# A nanobody against a bacterial DUF2147 protein, substitution by substitution

The target is a bacterial DUF2147 domain-containing protein, and the binder is a 116-residue nanobody.

Target sequence: MKRLLAAAAILACTATPALAADPISGRWVTEEGDAVVTIGKCGASYCGKLSKYLETPPNGVNQKDVNNPNPRLRSRKLLGTPLLTNLTVDDDLWRGDIYDPRNGKTYRSVVRRKSASVLEVKGCIGPFCQTQNWRRAR

Starting nanobody: QLQLVESGGGLVQAGGSMRLSCAASGSFRLYSMGWHRQAPGKQRELVAAIGDDTTFYDDSVKGRFTISRDNTKNTVYLQMNSLKVEDTAVYYCARFHLLSLKLDYWGQGTQVTVSS

Predicted structure:
């Protein structure tokens, strides 16, 4: 009599839907290599704060957010200021805003995890766009 | 570090024209460049920017100002036509960078005064 081995198929029923773009949380070195931006949860969305200088800025590390359109915010240190704000998942990428302290303008931003160690950060005003590659901090 | 020197400002009558120049100490060919201005008691504002094949103008200057550059001379220009009293400011040339954490890499600026 021949042995019939019934292979019981183990149904791994844990197919988790891929509902979000790749995570963007972490510490990221800016393209210029002069600063670290820390991205994390900020209420219902994500934000990126200037968390560290890697090169001392010309006005020193206590420089203020003097061009902010809100007068109440102009005395704050630029260190700790949210530069990326309102980041939310849209398909396979993150959309939000990017703040430029040099002129107090906020641009539309698109953020994408290009690889495990590279974050692509785009900002646009009208037809003019600029894209940067930030590297994960060690 | 890229050093930038603005020139060409001065006193001009309303309706007049003026051309600003910004000489760089090295190549800026791969960078976007911008002109900013700061009027007395006002915030510094972006006036115009130039990249590889695109330009941006603030609505307040569109149609009157033209940004251009000469990569062989490492110089960026701002041609200002139909000047208004409201254009009175110190004008600064800078590398345009979306996350510029080097706020004080501005030059000395060049004063533009538009008289009525």
């Amino acid at each position: 009599m021949k042995r019939l081995l019934a292979a019981a198929a183990i149904l791994a029923c844990t197919a988790t839907p891929a509902l979000a773009a790749d995570p963007i949380s972490g510490r990221w070195v800016t393209e210029e290599g002069d600063a670290v931006v820390t991205i994390g949860k900020c209420g219902a969305s994500y934000c990126g704060k200037l968390s560290k200088y890697l090169e001392t800025p010309p006005n020193g590390v206590n420089q203020k957010d003097v061009n902010n359109p809100n007068p109440r915010l102009r005395s704050r240190k630029l260190l700790g200021t949210p530069l990326l704000t309102n980041l939310t998942v849209d398909d396979d990428l993150w959309r939000g805003d990017i703040y430029d302290p040099r002129n107090g303008k906020t641009y539309r931003s698109v953020v994408r995890r290009k690889s495990a160690s590279v974050l692509e950060v785009k900002g646009c005003i009208g037809p003019f766009c600029q894209t940067q590659n930030w590297r994960r901090a060690r | 570090q890229l050093q930038l020197v603005e020139s060409g400002g001065g006193l001009v009558q309303a309706g007049g024209s003026m051309r600003l120049s910004c000489a760089a100490s090295g190549s800026f060919r791969l960078y976007s460049m911008g002109w900013h201005r700061q009027a007395p008691g006002k915030q510094r504002e972006l006036v115009a920017a130039i990249g590889d094949d695109t330009t941006f103008y603030d609505d307040s200057v569109k149609g009157r100002f033209t940004i251009s550059r000469d990569n062989t001379k490492n110089t960026v220009y701002l041609q200002m036509n139909s000047l208004k009293v409201e254009d009175t400011a110190v004008y600064y040339c800078a590398r345009f960078h979306l996350l510029s954490l080097k706020l004080d890499y501005w030059g000395q600026g060049t004063q533009v005064t538009v008289s009525s």

Numbering runs sequentially along each chain and follows no antibody scheme. All structures and binding effects here are computed, and would need experiments to confirm them.

The starting design gathers S32 from CDR1, A49 and F56 from CDR2, and F96 from CDR3 around target F128, a strand residue. CDR3 also hydrogen-bonds through its backbone to target Q130, lays leucines against hydrophobic side chains, and reaches the target's charged loop residues E32, D34, E55 and R102. The nanobody framework adds contacts through H36, Q43 and W106. This design is the current lead as we begin.

## 1. G51W

G51 in CDR2 only grazes target F128. The G51W variant, set against the current lead, is predicted to be a far weaker binder. It has no reliable pose, but my guess is that an indole cannot fit where glycine sat.

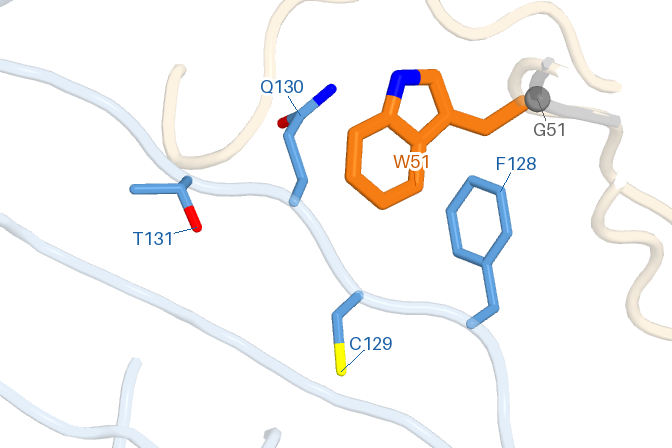
G51W laid onto the earlier pose near target F128 and Q130, with the old side chain gray, the new one orange and target residues blue. Each close-up shows one of several predicted models, with close polar atoms joined by dashes; a bond that most other predictions lack is treated as absent in the text.

## 2. F96G

F96 in CDR3 rests against target F128, and its backbone hydrogen-bonds to target Q130. The F96G variant is modelled as a much weaker binder than the current lead. Its placement is uncertain; removing the side chain probably costs packing and loosens the loop.

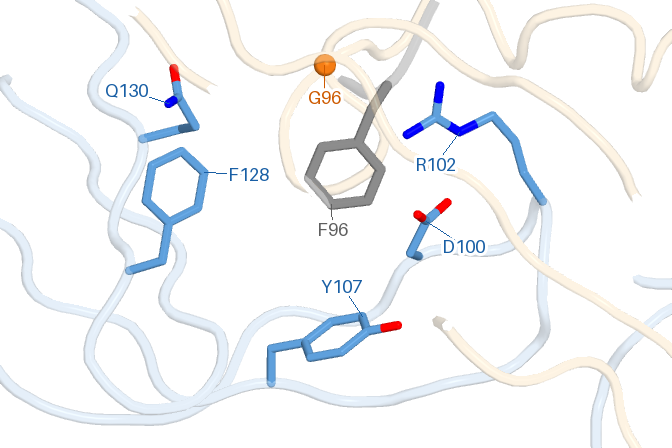
F96G with target Y107, F128 and Q130.

## 3. F96S

Here a small polar serine replaces the same ring beside target F128. F96S is predicted to be strongly unfavorable for binding. There is no dependable pose to inspect, though a hydroxyl is presumably a poor replacement for a hydrophobic surface.

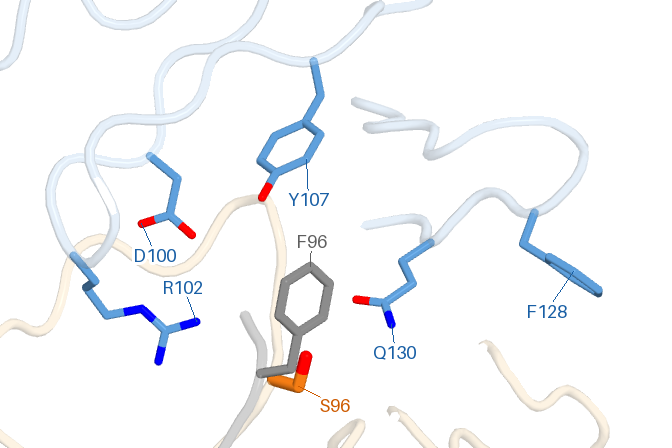
F96S with target R102, Y107 and F128.

## 4. T54M/L101W/L103E

T54 in CDR2 brushes target P127 and F128. In CDR3, L101 contacts target A35, L50 and Q63, while L103 lies against target L78, P101 and R102. The prediction for T54M/L101W/L103E is that it binds far worse. Added bulk or a poorly placed charge could be responsible, but without a settled pose I cannot separate the substitutions.

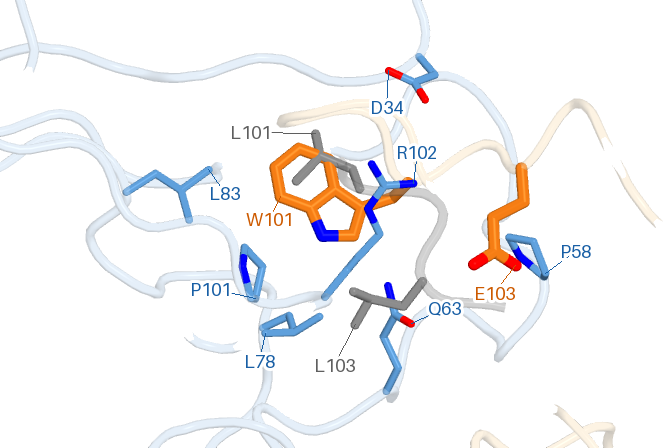
L101W and L103E with target Q63, L78, P101 and R102.

## 5. A49F

A49 in CDR2 puts its methyl group against target F128. If the binder undergoes A49F, the complex is expected to form much less readily. No trustworthy pose emerges. I suspect this position has to stay small to leave room for the target's ring.

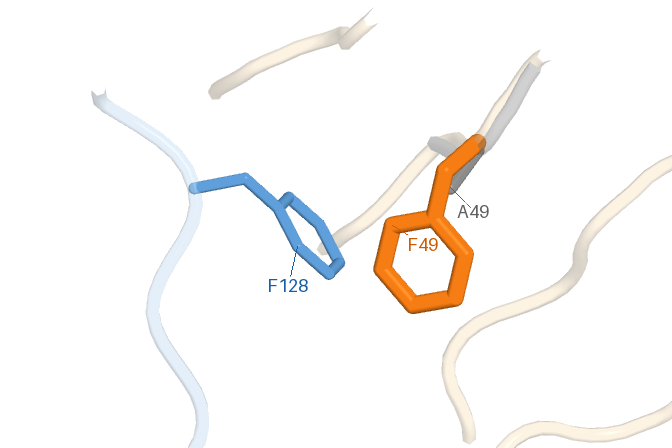
A49F laid onto the earlier pose beside target F128.

## 6. F56Y/L98V/S100R

F56 in CDR2 covers target I125 and F128. In CDR3, L98 meets target Y107, G123 and Q130, and S100 hydrogen-bonds to target R102. Once F56Y/L98V/S100R is made, the predicted interaction is about as strong as in the current lead, which stays in place.

The tyrosine and valine keep the old packing partners, with valine adding target I98. The arginine lies against target E32 and makes a backbone hydrogen bond to target R102. The hydrophobic changes look conservative, although gains and losses may be cancelling.

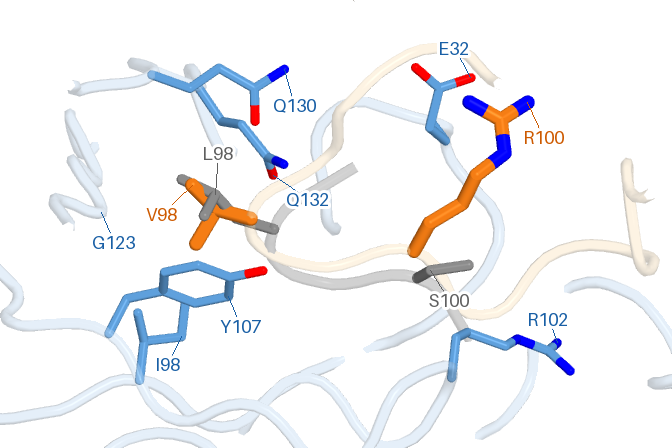
L98V and S100R with target E32, I98, R102 and Y107.

## 7. F96T/L99D/D104K

Within CDR3, F96 touches target F128, L99 touches target L83 and W134, and D104 meets target P58 and N59. Set against the current lead, F96T/L99D/D104K is computed to be a far weaker binder. It cannot be placed with confidence. Given the glycine and serine variants, losing F96 may be explanation enough, though either charge change could contribute.

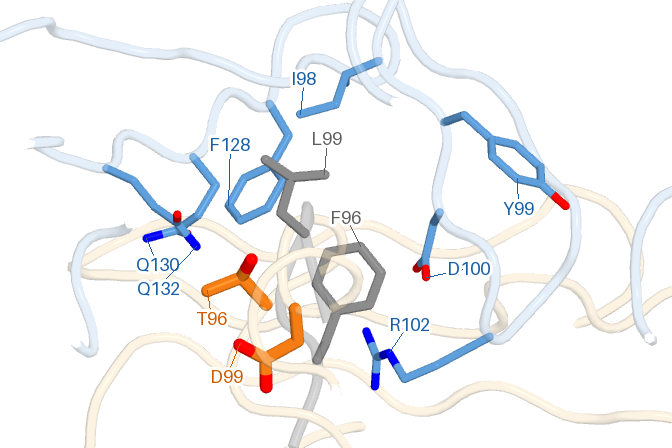
F96T and L99D with target I98, F128, Q130 and Q132.

## 8. S32T

S32 in CDR1 sits against target F128, and threonine adds a methyl group there. The S32T variant is predicted to be a weaker binder than the current lead. With the pose unresolved, I can only suggest that branching so near the backbone crowds the site.

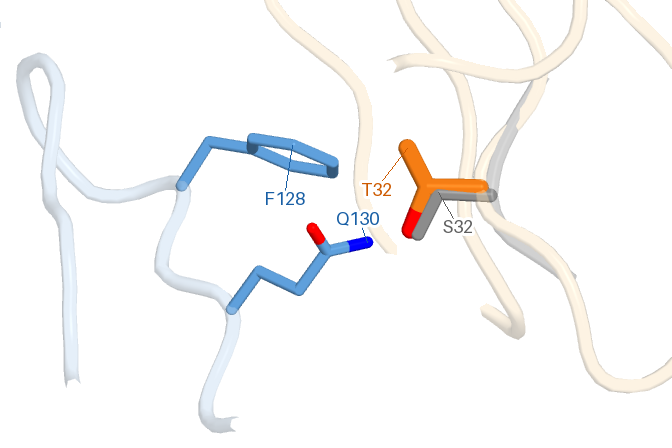
S32T laid onto the earlier pose near target F128 and Q130.

## 9. F96L

Leucine replaces the CDR3 ring that contacts target F128, keeping the position hydrophobic. F96L is modelled as unfavorable for binding, though less severely than glycine or serine. The pose is again uncertain; in this setting leucine may supply only part of the ring's packing.

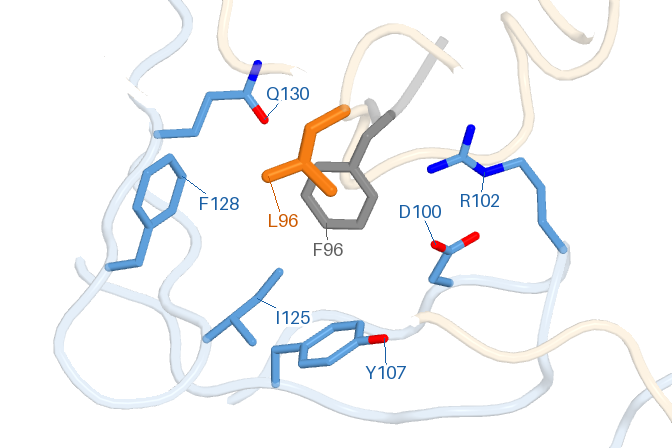
F96L with target Y107, I125, F128 and Q130.

## 10. S32D

This design puts aspartate in place of the CDR1 serine beside target F128. The S32D variant, as computed, binds the target better, and it becomes the current lead.

D32 keeps the contact with target F128 and adds a hydrogen bond to target Q130. Binder K102 also gains a backbone hydrogen bond to target D34, while some CDR3 packing is lost. The carboxylate plausibly helps by reaching the glutamine's amide without threonine's early branch.

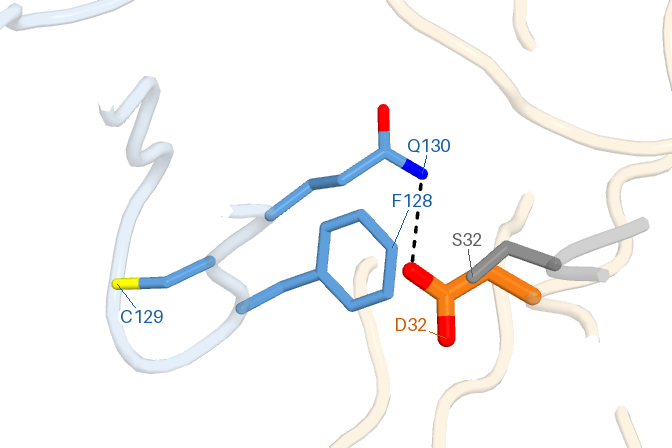
S32D with target F128, C129 and Q130.

## 11. F96L with D32 present

In the current lead, binder F96 nestles against target Y107, F128 and Q130. If this binder undergoes F96L, its complex is predicted to form far less readily.

Leucine retains target F128 and the backbone hydrogen bond to target Q130, but loses the ring's other packing. Next door, binder H97 lets go of target E32. The smaller side chain seems to cost both its own contacts and its neighbor's.

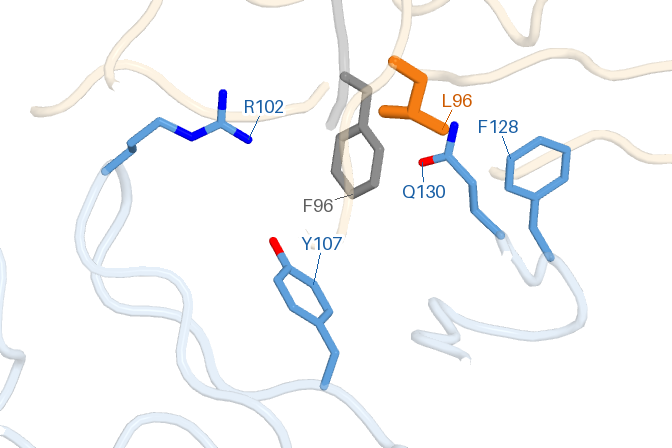
F96L with target R102, Y107, F128 and Q130.

## 12. D104R

D104 in CDR3 makes only glancing contact with target R102 in the current lead. Once D104R is made, the modelled interaction is severely undermined.

The new arginine forms a salt bridge with target E32 but also comes close to the positive charge of target R102. Binder F96 and H97 lose packing against target Y107 and E32, respectively. Repulsion and disturbed packing probably outweigh the new ion pair.

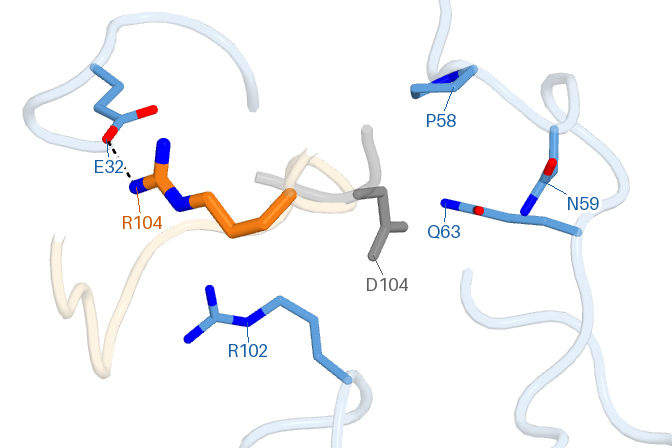
D104R with target E32, P58 and R102.

## 13. F96L/H97R/L103Q

In CDR3, F96 contacts target Y107, F128 and Q130, H97 hydrogen-bonds to target E32, Q132 and R102, and L103 skims target R102. The F96L/H97R/L103Q variant, set against the current lead, is a stronger predicted binder. All three substitutions are carried forward with S32D.

The pose shifts. Binder R97 forms a salt bridge with target E32 and keeps the backbone hydrogen bond to target R102, despite their like charges. Binder L96 still meets target F128, Q103 scarcely reaches target P58, and S100 gains a hydrogen bond to target E32.

Since F96L alone was costly in the same background, H97R and L103Q as a pair must compensate. The salt bridge is my preferred explanation, but no variant isolates it.

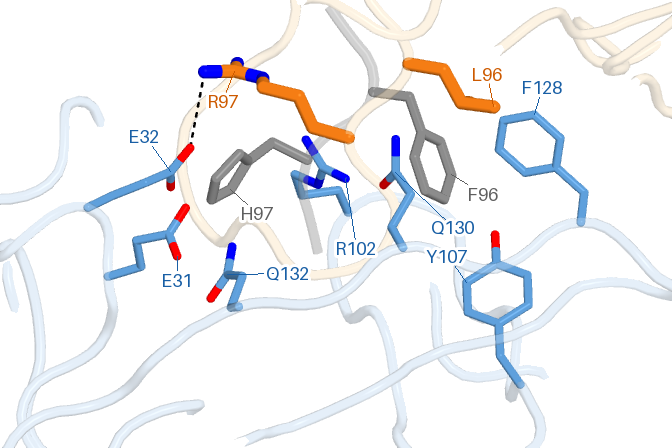
H97R and F96L with target E32, R102, F128 and Q130.

## 14. L99F

L99 in CDR3 now lies against target I98, G123, T131 and Q132. The L99F variant is predicted to be a stronger binder than the current lead, and takes its place.

The ring spreads over target I98, V121, K122, G123 and Q132, and the residue gains a backbone hydrogen bond to target Q132. Because target G123 has no side chain, it likely leaves a shallow patch of strand that suits a flat aromatic group.

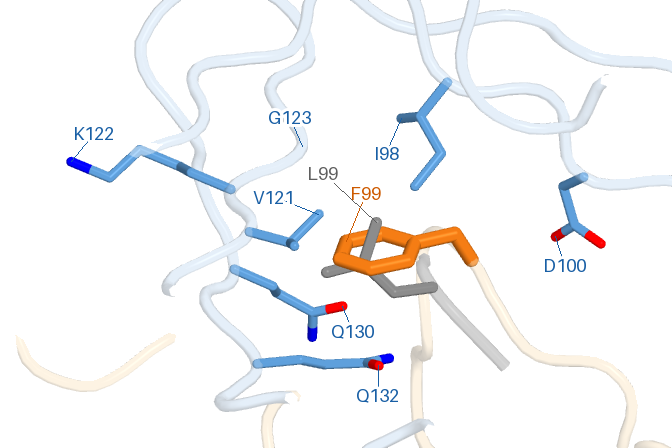
L99F with target I98, V121, K122, G123 and Q132.

## 15. T54L/L98F/D104L

T54 in CDR2 contacts target P127 and F128. In CDR3, L98 sits among target Y107, C124, I125, F128 and Q130, and D104 now forms a salt bridge with target R102. T54L/L98F/D104L is computed to be unfavorable for binding.

The binder moves, with L54 losing target P127 and F98 exchanging target C124 and F128 for target I98, K122 and G123. Binder L104 gives up the salt bridge and lies against target Q63 and L78. Any of these could account for the decline.

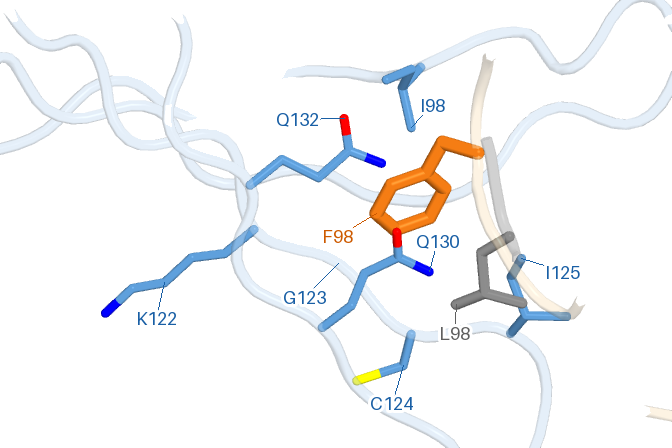
L98F with target I98, K122, G123, C124 and I125.

## 16. L98Y

This time L98 changes alone, from its CDR3 seat among target Y107, I125 and F128. For L98Y, the prediction is much worse binding.

Tyrosine hydrogen-bonds to the backbone of target V121 and contacts target K122 and Q132, while binder F99 loses its packing against those very residues. It also leaves target Y107 and F128. I read this as neighboring rings competing for one patch.

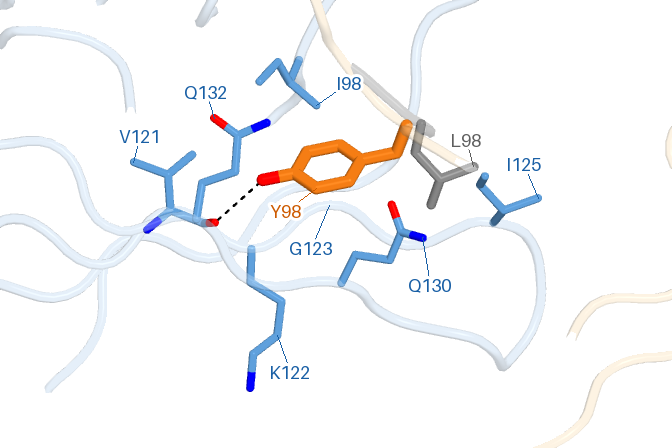
L98Y with target V121, K122, G123 and Q132.

## 17. F56Y

F56 in CDR2 leans on target I125 and F128. If the binder undergoes F56Y, its complex is expected to form about as readily, so the current lead is kept. Tyrosine touches the same residues, which suggests that the ring does the work and the hydroxyl is simply tolerated.

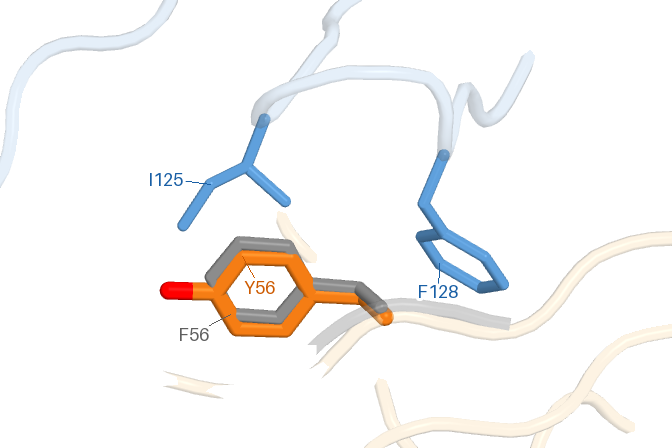
F56Y with target I125 and F128.

## The final design and what the target favors

The best design is that of step 14, carrying S32D/F96L/H97R/L99F/L103Q. It is predicted to bind far better than the start, with a confidently modelled interface.

Final nanobody: QLQLVESGGGLVQAGGSMRLSCAASGSFRLYDMGWHRQAPGKQRELVAAIGDDTTFYDDSVKGRFTISRDNTKNTVYLQMNSLKVEDTAVYYCARLRLFSLKQDYWGQGTQVTVSS

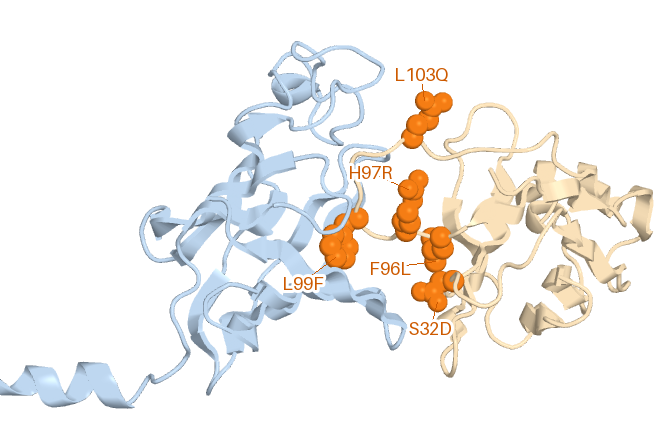
The whole final complex, with the target pale blue, the binder pale orange and side chains that differ from the start as orange spheres.

The predictions favor a close fit around target F128. On the binder, that means small residues at 49 and 51, phenylalanine or tyrosine at 56, and aspartate at 32 to reach target Q130. Binder position 96 should be hydrophobic: phenylalanine in the original loop, with leucine doing well only alongside H97R/L103Q.

Along the target's strands, the models favor CDR3 backbone hydrogen bonds to target Q130 and Q132, with an aliphatic side chain at binder position 98 and phenylalanine at 99. At the charged loops, the best design pairs binder R97 with target E32, K102 with target E55, and D104 with target R102.

They argue against large rings at binder positions 49 and 51, threonine at 32, tiny or polar residues at 96, an aromatic at 98 beside F99, and arginine at 104. On this surface, a new hydrogen bond or salt bridge is not enough by itself to improve predicted binding, so weigh it against the packing it displaces.